The starting design is an antibody Fv modelled against a nucleotide-binding universal stress protein (UspA family) from Haloferacales.

Target: MYDAILFPTDGSAGATRAFDHALELAEDQEATLHVLHVVDVLSPGASLHETIRERMVERGGSLVETLAAEGRERGVTVETAVREGDPAATIVDYASSEGVDVVVMPTHGRRELTKAVLGSVTDKVVRTGDVPVLVATFED

Starting design: VH: EVQLEESGGGLVTPGGSLRLSCAASGYSISSSFMSWVRQTPEKRLEWVAFISAYLDRTSYPDTVKGRFTISRDDAKNTLYLQMSSLQSEDTAMYYCTRNEYGVQAYWGRGTTLTVSS VL: QAVVTQESALTTSPGETVTLTCRSSTGAITKKDRANWVQEKPDHLFTGLIGARGIRMAGVPVRFSGSLIGGKAALTITGAQTEDEAIYFCALGHGYDSVFGGGTKLTVL

Folding the sequences together gives this model.
């Protein structure tokens, strides 16, 4: 039984099915769904110009609020956050500070075998966090 | 002010097809949760189609799945319900709704569909 | 599939508190059933009153409240007024699905 579920997202097109799983779990458990976007401060655009960084934060805000609206339409309590930092460390810190019971993370398809950006983030969260991780996949 | 105006209802024989339209004004449907709900002659309400605001998810009850399709045209600010293989049980007043927090917050005045031989 | 059941009719008086209820054939109603309430006034004038988790829609008087009581969904009108005479529909849902009850005719005398 879970009271708080964390869904971190990078806004990728593949994340939609993983969000569906997080939302169904939150609905079934009557849990609060936390939708988190982390602006990676080491990404090329974010580190170069303050204006670009501000736009990335603003876009992250729109992303999490769009998903929150979808969840609230189904009767789920949704909290949103945008943070700046290393994605894995930020997810682990957020889960601890907000009392998250489980993290639902998407994976990408096999097209990016060597980068599994969410895969490497997922691996770090599993290794360094103390909260269960559910990995949601979508196959055609 | 949010206003919804349905049109396109009429008399259709069983097996026929019809498209309902819902013109929205006072807001943009491109970021709105919307539904079609019908009221039968027995005064029962039945939800028949849903479309989500941002993820373009659609849903239908089993009674109409495969026969009804909800869609929207953002440029015309108009919601549609395409109906096919119509049956006498589809006779009803059809309402377009804008949903908020899972309830049909705003309703149009409805358009009547009669399916009769 | 669920059958949603409501009282067919209730009568109250101006100033009284009245509670309309909503039941599911599948068991106790909980937050995940997304109980919500719609009002129908004469000439097919429909308005949403209470959304998921008891959220009151904009413009709806504060005398209307939604809650879960004893495994049922409840719409409470605290201090009923004559203009509250209407038909009230409860709906339950899961995912994107929605199922309406048969409606309760409220008479205010």
């Amino acid at each position: 039984m879970y009271d708080a579920i964390l869904f971190p997202t990078d806004g990728s097109a593949g994340a939609t099915r993983a969000f569906d799983h997080a939302l169904e779990l939150a609905e079934d458990q009557e849990a609060t769904l936390h939708v988190l976007h982390v602006v990676d401060v080491l990404s090329p655009g974010a580190s170069l110009h303050e204006t670009i960084r501000e736009r990335m934060v603003e876009r992250g805000g729109s992303l999490v609020e769009t998903l929150a609206a979808e969840g609230r339409e189904r009767g789920v309590t949704v909290e949103t956050a945008v943070r700046e930092g290393d994605p894995a460390a930020t997810i682990v810190d957020y889960a601890s500070s907000e009392g998250v019971d489980v993290v639902v993370m998407p994976t990408h398809g096999r097209r990016e075998l060597t980068k599994a950006v969410l895969g490497s983030v997922t691996d770090k969260v599993v290794r360094t966090g103390d909260v269960p991780v559910l990995v949601a996949t979508f196959e055609d | 002010e949010v206003q919804l105006e349905e049109s396109g209802g009429g008399l259709v024989t069983p097996g026929g097809s019809l498209r309902l339209s819902c013109a929205a004004s006072g807001y943009s449907i491109s970021s709105s949760f919307m539904s079609w709900v019908r009221q039968t002659p027995e005064k029962r309400l039945e939800w028949v189609a849903f479309i989500s605001a941002y993820l373009d998810r659609t849903s239908y009850p089993d009674t109409v799945k495969g026969r009804f399709t909800i869609s929207r045209d953002d440029a015309k600010n108009t919601l549609y319900l395409q109906m096919s293989s119509l049956q006498s049980e589809d006779t009803a007043m059809y309402y377009c709704t804008r949903n908020e927090y899972g309830v049909q917050a705003y309703w149009g005045r409805g358009t009547t569909l009669t399916v009769s031989s | 599939q669920a059958v949603v059941t409501q009282e067919s009719a209730l009568t109250t008086s101006p100033g009284e508190t009245v509670t309309l209820t909503c039941r599911s054939s599948t068991g106790a109603i909980t937050k995940k059933d997304r109980a919500n309430w719609v009002q129908e006034k004469p000439d097919h004038l429909f308005t949403g009153l209470i959304g998921a988790r008891g959220i009151r829609m904009a413009g709806v008087p504060v005398r209307f409240s939604g809650s879960l009581i004893g495994g049922k969904a409840a719409l409470t009108i605290t201090g009923a007024q004559t203009e509250d005479e209407a038909i009230y529909f409860c709906a339950l849902g899961h995912g994107y699905d929605s199922v309406f009850g048969g409606g309760t005719k409220l008479t205010v005398l």

Residues are numbered sequentially along each chain. Heavy CDR-H1, H2 and H3 gather around the target helix bearing T66, A69, E70 and E73, while heavy R57 forms a salt bridge with target D20. The light chain reaches target E27, E30, R74, G75 and T77. All structures and binding changes are computed predictions, unconfirmed by measurement. Each candidate is compared with the template, the best design up to that point.

Heavy Y54L + Y101P + G102A is predicted to be strongly deleterious, and no reliable pose emerges. In the template, heavy Y54 lies along target T66, A69 and E70, while the heavy Y101 and G102 backbones hydrogen-bond to target E73. Proline lacks an amide hydrogen, which may contribute.

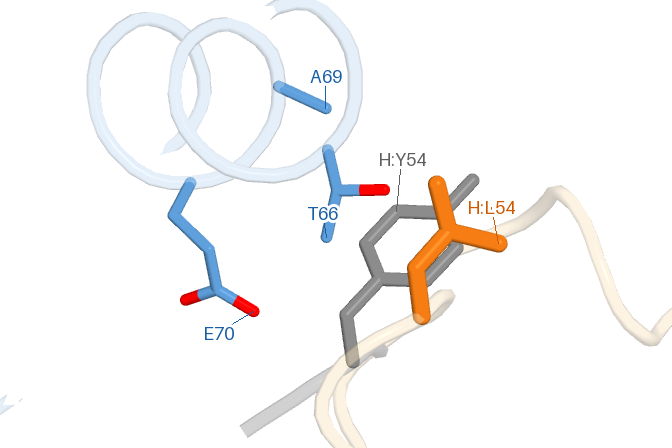
Heavy Y54L near target T66, A69 and E70, with the old side chain gray, the new one orange and the target blue. Each close-up shows one of several predicted models, with close polar atoms joined by dashes; the text goes by what most predictions agree on, which may be fewer bonds.

Heavy Y101W with light T30Y + R53F + Y96Q ranks far lower and cannot be placed with confidence. Aromatic rings replace the light side chains that hydrogen-bonded to target E30 and T77, and the tyrosines against target R72 and R74 also change, so the cause is unresolved.

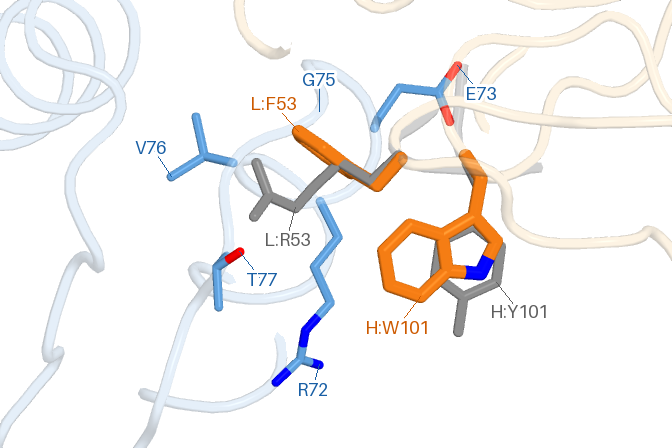
Heavy Y101W and light R53F, overlaid on the template pose, near target R72, E73, G75 and T77.

For heavy R57G + N99D with light R34H, the predicted effect is strongly negative, leaving the pose uncertain. The arginines that paired with target D20 and E27 are removed, and an acid is introduced near target E73. Both changes plausibly suit this acidic surface poorly.

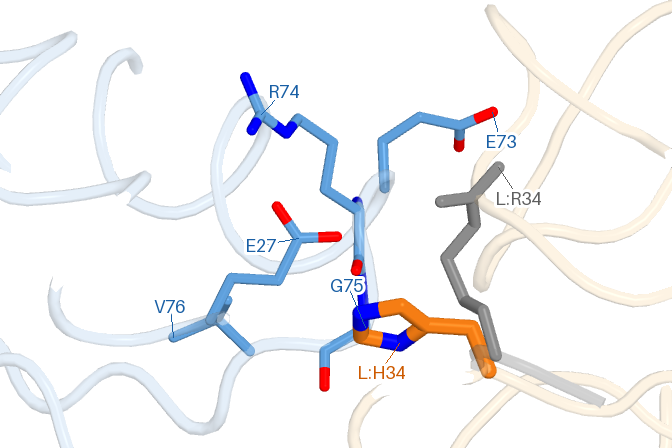
Light R34H, overlaid on the template pose, near target E27, E73, R74 and G75.

Light R53L is predicted to be beneficial. In CDR-L2, leucine gives up arginine's hydrogen bond to target T77 and rests against both G75 and T77 of that loop. The contacts alone do not explain why this exchange pays. The candidate becomes the template.

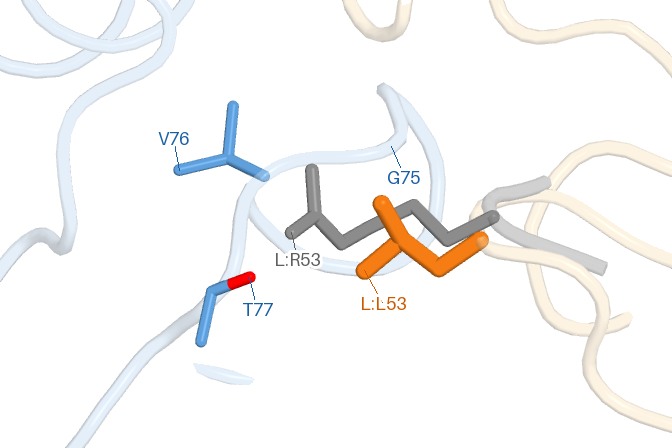
Light R53L beside target G75, V76 and T77.

Heavy F33I with light R34S + H94N is expected to be a much weaker binder, with no dependable pose. Heavy F33 covered target A69, E70 and E73, and light R34 lay against target R74 and G75. Both shrink, but their effects cannot be separated.

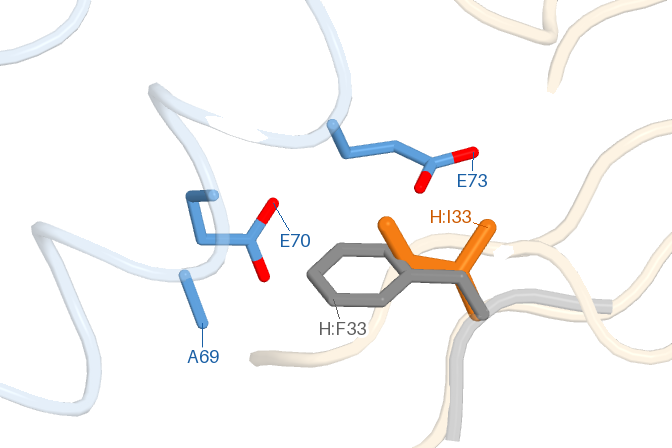
Heavy F33I, overlaid on the template pose, near target A69, E70 and E73.

Heavy Y101V + G102P with light G95P ranks far lower, and its placement is unresolved. Both glycines made backbone hydrogen bonds, heavy G102 to target E73 and light G95 to target E27. Proline restricts the backbone and cannot donate such bonds, a possible cause.

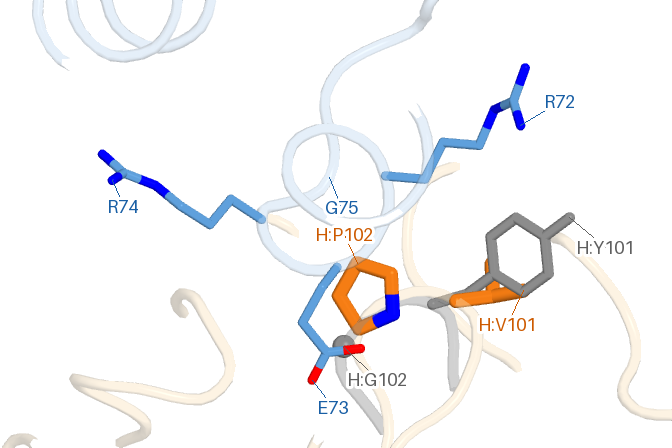
Heavy Y101V + G102P, overlaid on the template pose, near target R72, E73 and R74.

Heavy Y54T with light K31S + L53K is expected to hurt considerably. Heavy T54 still meets target T66 but loses E70, and neighbouring heavy L55 lets go of target F19 and its backbone bond to E70. Light S31 retains a hydrogen bond to target E30, while light K53 only grazes the target loop. A loosened CDR-H2 may be part of the cost.

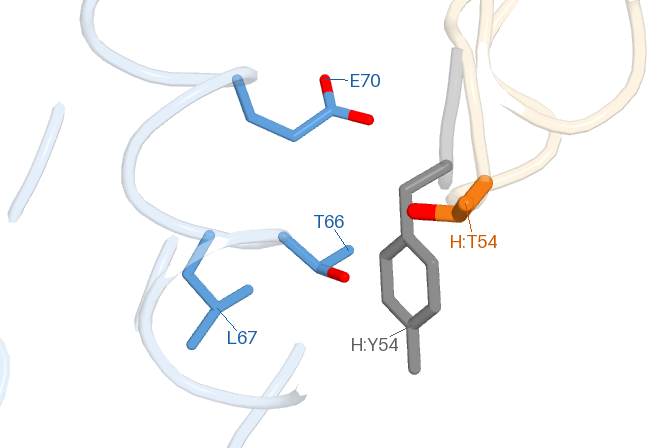
Heavy Y54T beside target T66, L67 and E70.

Heavy Y54F with light R34W + L53Y + G95K is predicted to be highly deleterious, and no trustworthy pose results. Heavy position 54 loses only a hydroxyl, whereas the light mutations add bulk near target E27, R74 and G75. Crowding is possible but unproven.

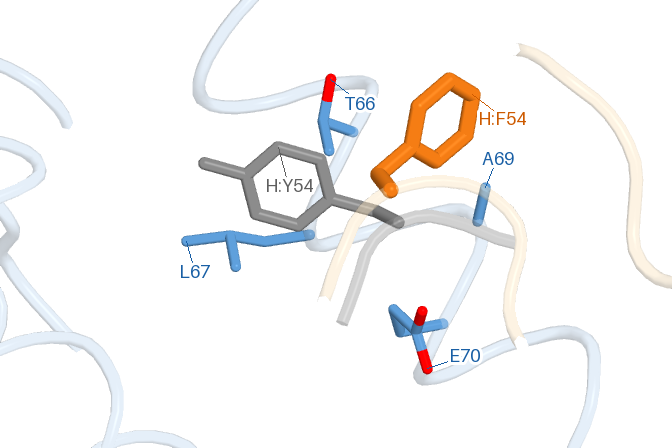
Heavy Y54F near target T66, L67, A69 and E70.

Heavy F33P + A53S + L55T is expected to be a stronger binder. Heavy P33 keeps contact with target A69 and E73. Heavy S53 hydrogen-bonds to the target backbone at T66 and E70, and heavy T55 meets target T16 and adds a hydrogen bond to E70. Heavy S52 now also bonds to target E70, and heavy Y54 reaches target F19, although CDR-H3 loses some backbone bonding to target E73. Small hydroxyl side chains appear to suit the glutamate at target position 70, but no mutation is isolated. All three enter the template.

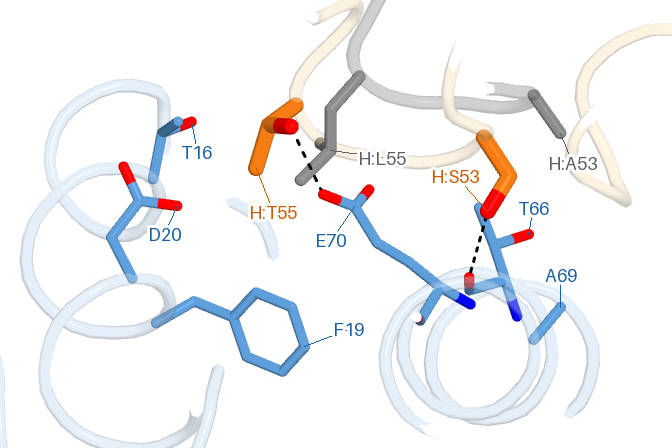
Heavy A53S + L55T near target T16, F19, T66 and E70.

Heavy F50W + S52G + T55R ranks lower. Heavy W50 gains a hydrogen bond to target E73 and heavy R57 a salt bridge to target E70. However, heavy G52 has no hydroxyl to offer E70, and heavy R55 leaves it for target A13 and T16. The new bonds seemingly fail to replace the old network.

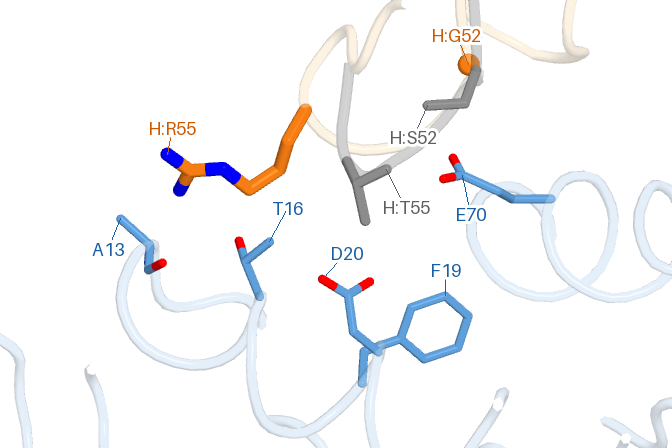
Heavy S52G + T55R near target A13, T16 and E70.

The predicted effect of heavy N99H is strongly negative. In the template, this CDR-H3 asparagine hydrogen-bonds to target E73. Histidine holds no stable contact, the pose shifts, and heavy G102 loses its own bond to E73. The ring probably fits poorly where the compact amide sat.

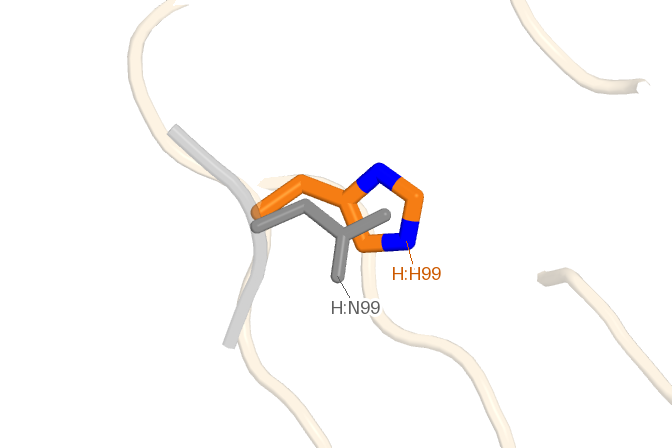
Heavy N99H, with the template laid onto the new pose and no target residue close enough to draw.

Heavy S30K + F50S + Y54K + T55R is expected to bind much more weakly and yields no credible pose. Despite the target's acidity, the added positive charges come with no predicted gain. Losing heavy Y54 from target T16, F19, T66 and L67, and heavy F50 from target E73, may matter more.

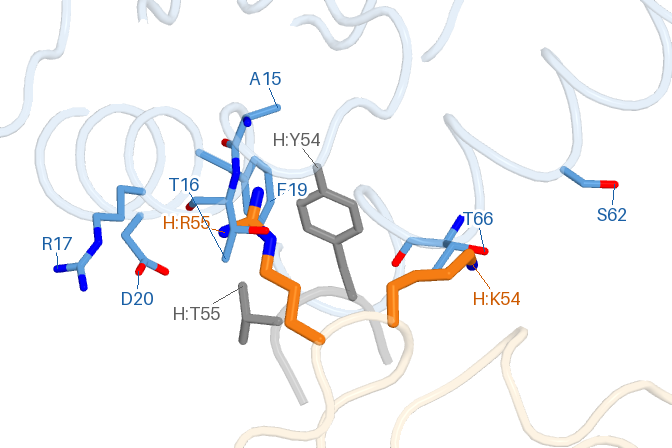
Heavy Y54K + T55R, overlaid on the template pose, near target T16, F19, D20 and T66.

Heavy S32A + D56G with light L53R + D97H is expected to help. Light R53 returns and restores its hydrogen bond to target T77. Heavy A32 and G56 only brush target A69 and E70, respectively, and light H97 makes no lasting contact. Removing two aspartates may ease repulsion from the acidic target, though credit cannot be assigned. This candidate is the new template.

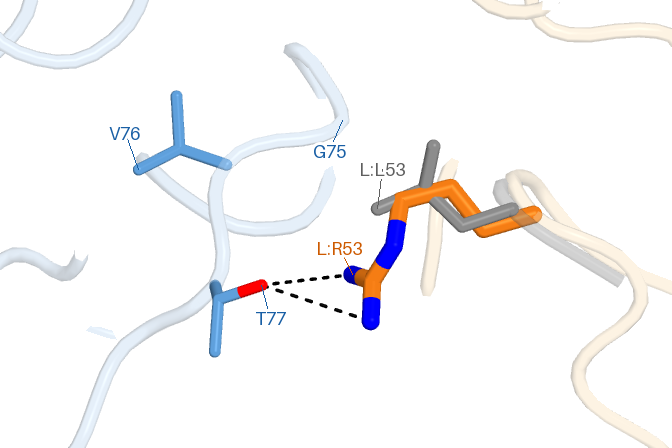
Light L53R beside target G75, V76 and T77.

Heavy P33F + S53A + T55L with light G54N ranks far lower. The heavy mutations restore the starting residues, removing the hydroxyl bonds from heavy S53 and T55, and heavy Y54 withdraws from target F19 and L67. Light N54 has no persistent contact. This supports the value of the earlier heavy mutations as a group.

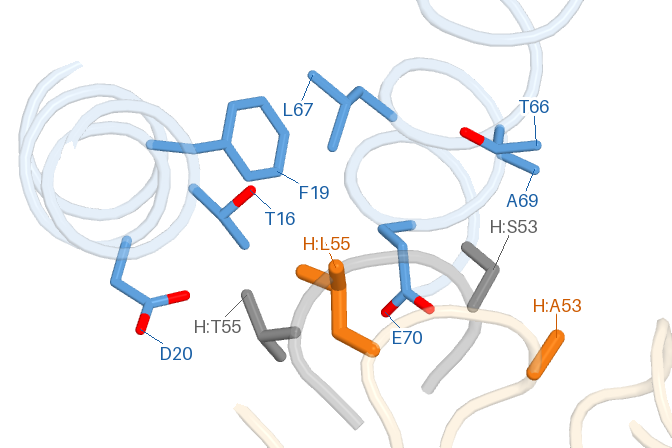
Heavy S53A + T55L near target F19, T66, L67 and E70.

Heavy S31N + P33I + F50S with light G95L is predicted to be very deleterious, and the pose is indeterminate. Heavy P33 and F50 both bordered target E73, so its surroundings may be disrupted. The other two positions made only marginal contact.

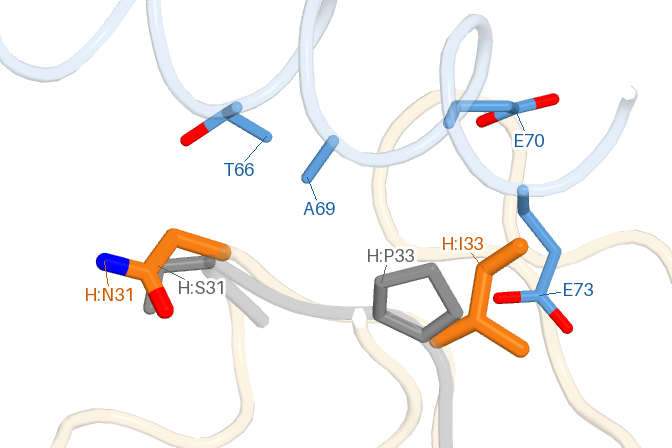
Heavy S31N + P33I, overlaid on the template pose, near target T66, A69, E70 and E73.

Light Y96K is expected to hurt severely. The CDR-L3 tyrosine hydrogen-bonded to target E70 and lay against E73 and R74. Lysine sustains none of this, and heavy R57 ends up near the like-charged target R74. The site appears to need a hydroxyl-bearing ring more than a positive charge.

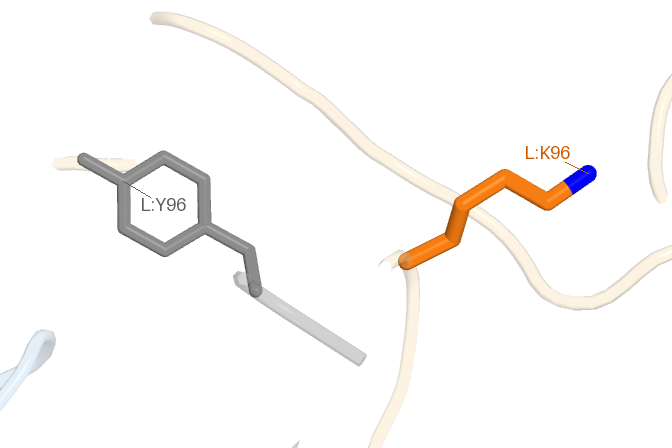
Light Y96K, with the template laid onto the new pose and no target residue near enough to show.

Light R34F ranks far lower. Phenylalanine preserves contact with target R74 and G75 but cannot make arginine's hydrogen bond to the target E73 backbone. Light Y96 also loses its bond to target E70, and heavy R57 nears target R74. Bulk alone seems insufficient at this CDR-L1 position.

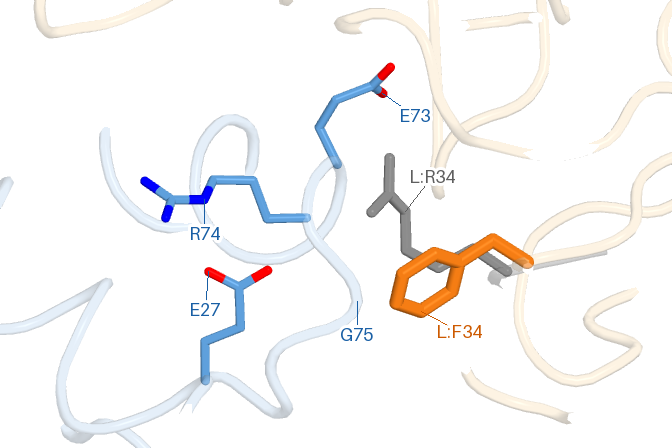
Light R34F near target E27, E73, R74 and G75.

The best design overall carries heavy S32A + F33P + A53S + L55T + D56G and light D97H, with light position 53 back at arginine. It ranks far higher than the start, and its interface is modelled with confidence.

Final design: VH: EVQLEESGGGLVTPGGSLRLSCAASGYSISSAPMSWVRQTPEKRLEWVAFISSYTGRTSYPDTVKGRFTISRDDAKNTLYLQMSSLQSEDTAMYYCTRNEYGVQAYWGRGTTLTVSS VL: QAVVTQESALTTSPGETVTLTCRSSTGAITKKDRANWVQEKPDHLFTGLIGARGIRMAGVPVRFSGSLIGGKAALTITGAQTEDEAIYFCALGHGYHSVFGGGTKLTVL

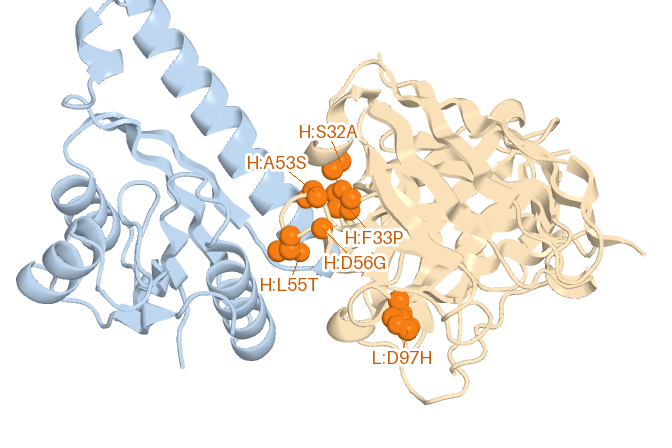
The final complex, with the target pale blue, the binder pale orange and side chains that differ from the start as orange spheres.

Against this target, the predictions favor hydrogen-bond donors fitted closely around the helical glutamates E70 and E73. Small hydroxyl residues at heavy 52, 53 and 55 and tyrosine at light 96 engage target E70. Asparagine at heavy 99, the heavy G102 backbone and arginine at light 34 engage target E73, with heavy P33 and F50 alongside. Heavy Y54 supplies a broad aromatic contact across target T16, F19, T66 and L67, and heavy Y101 rests on target R72. At the edges, basic heavy R57 and light K31 pair with target D20 and E30, while light 53 accepts arginine or leucine.

Single mutations argue most directly against histidine at heavy 99, lysine at light 96 and phenylalanine at light 34. Combined mutations suggest, less firmly, avoiding proline in CDR-H3, replacement of heavy Y54, and positive charge added at the expense of an existing ring or hydroxyl contact.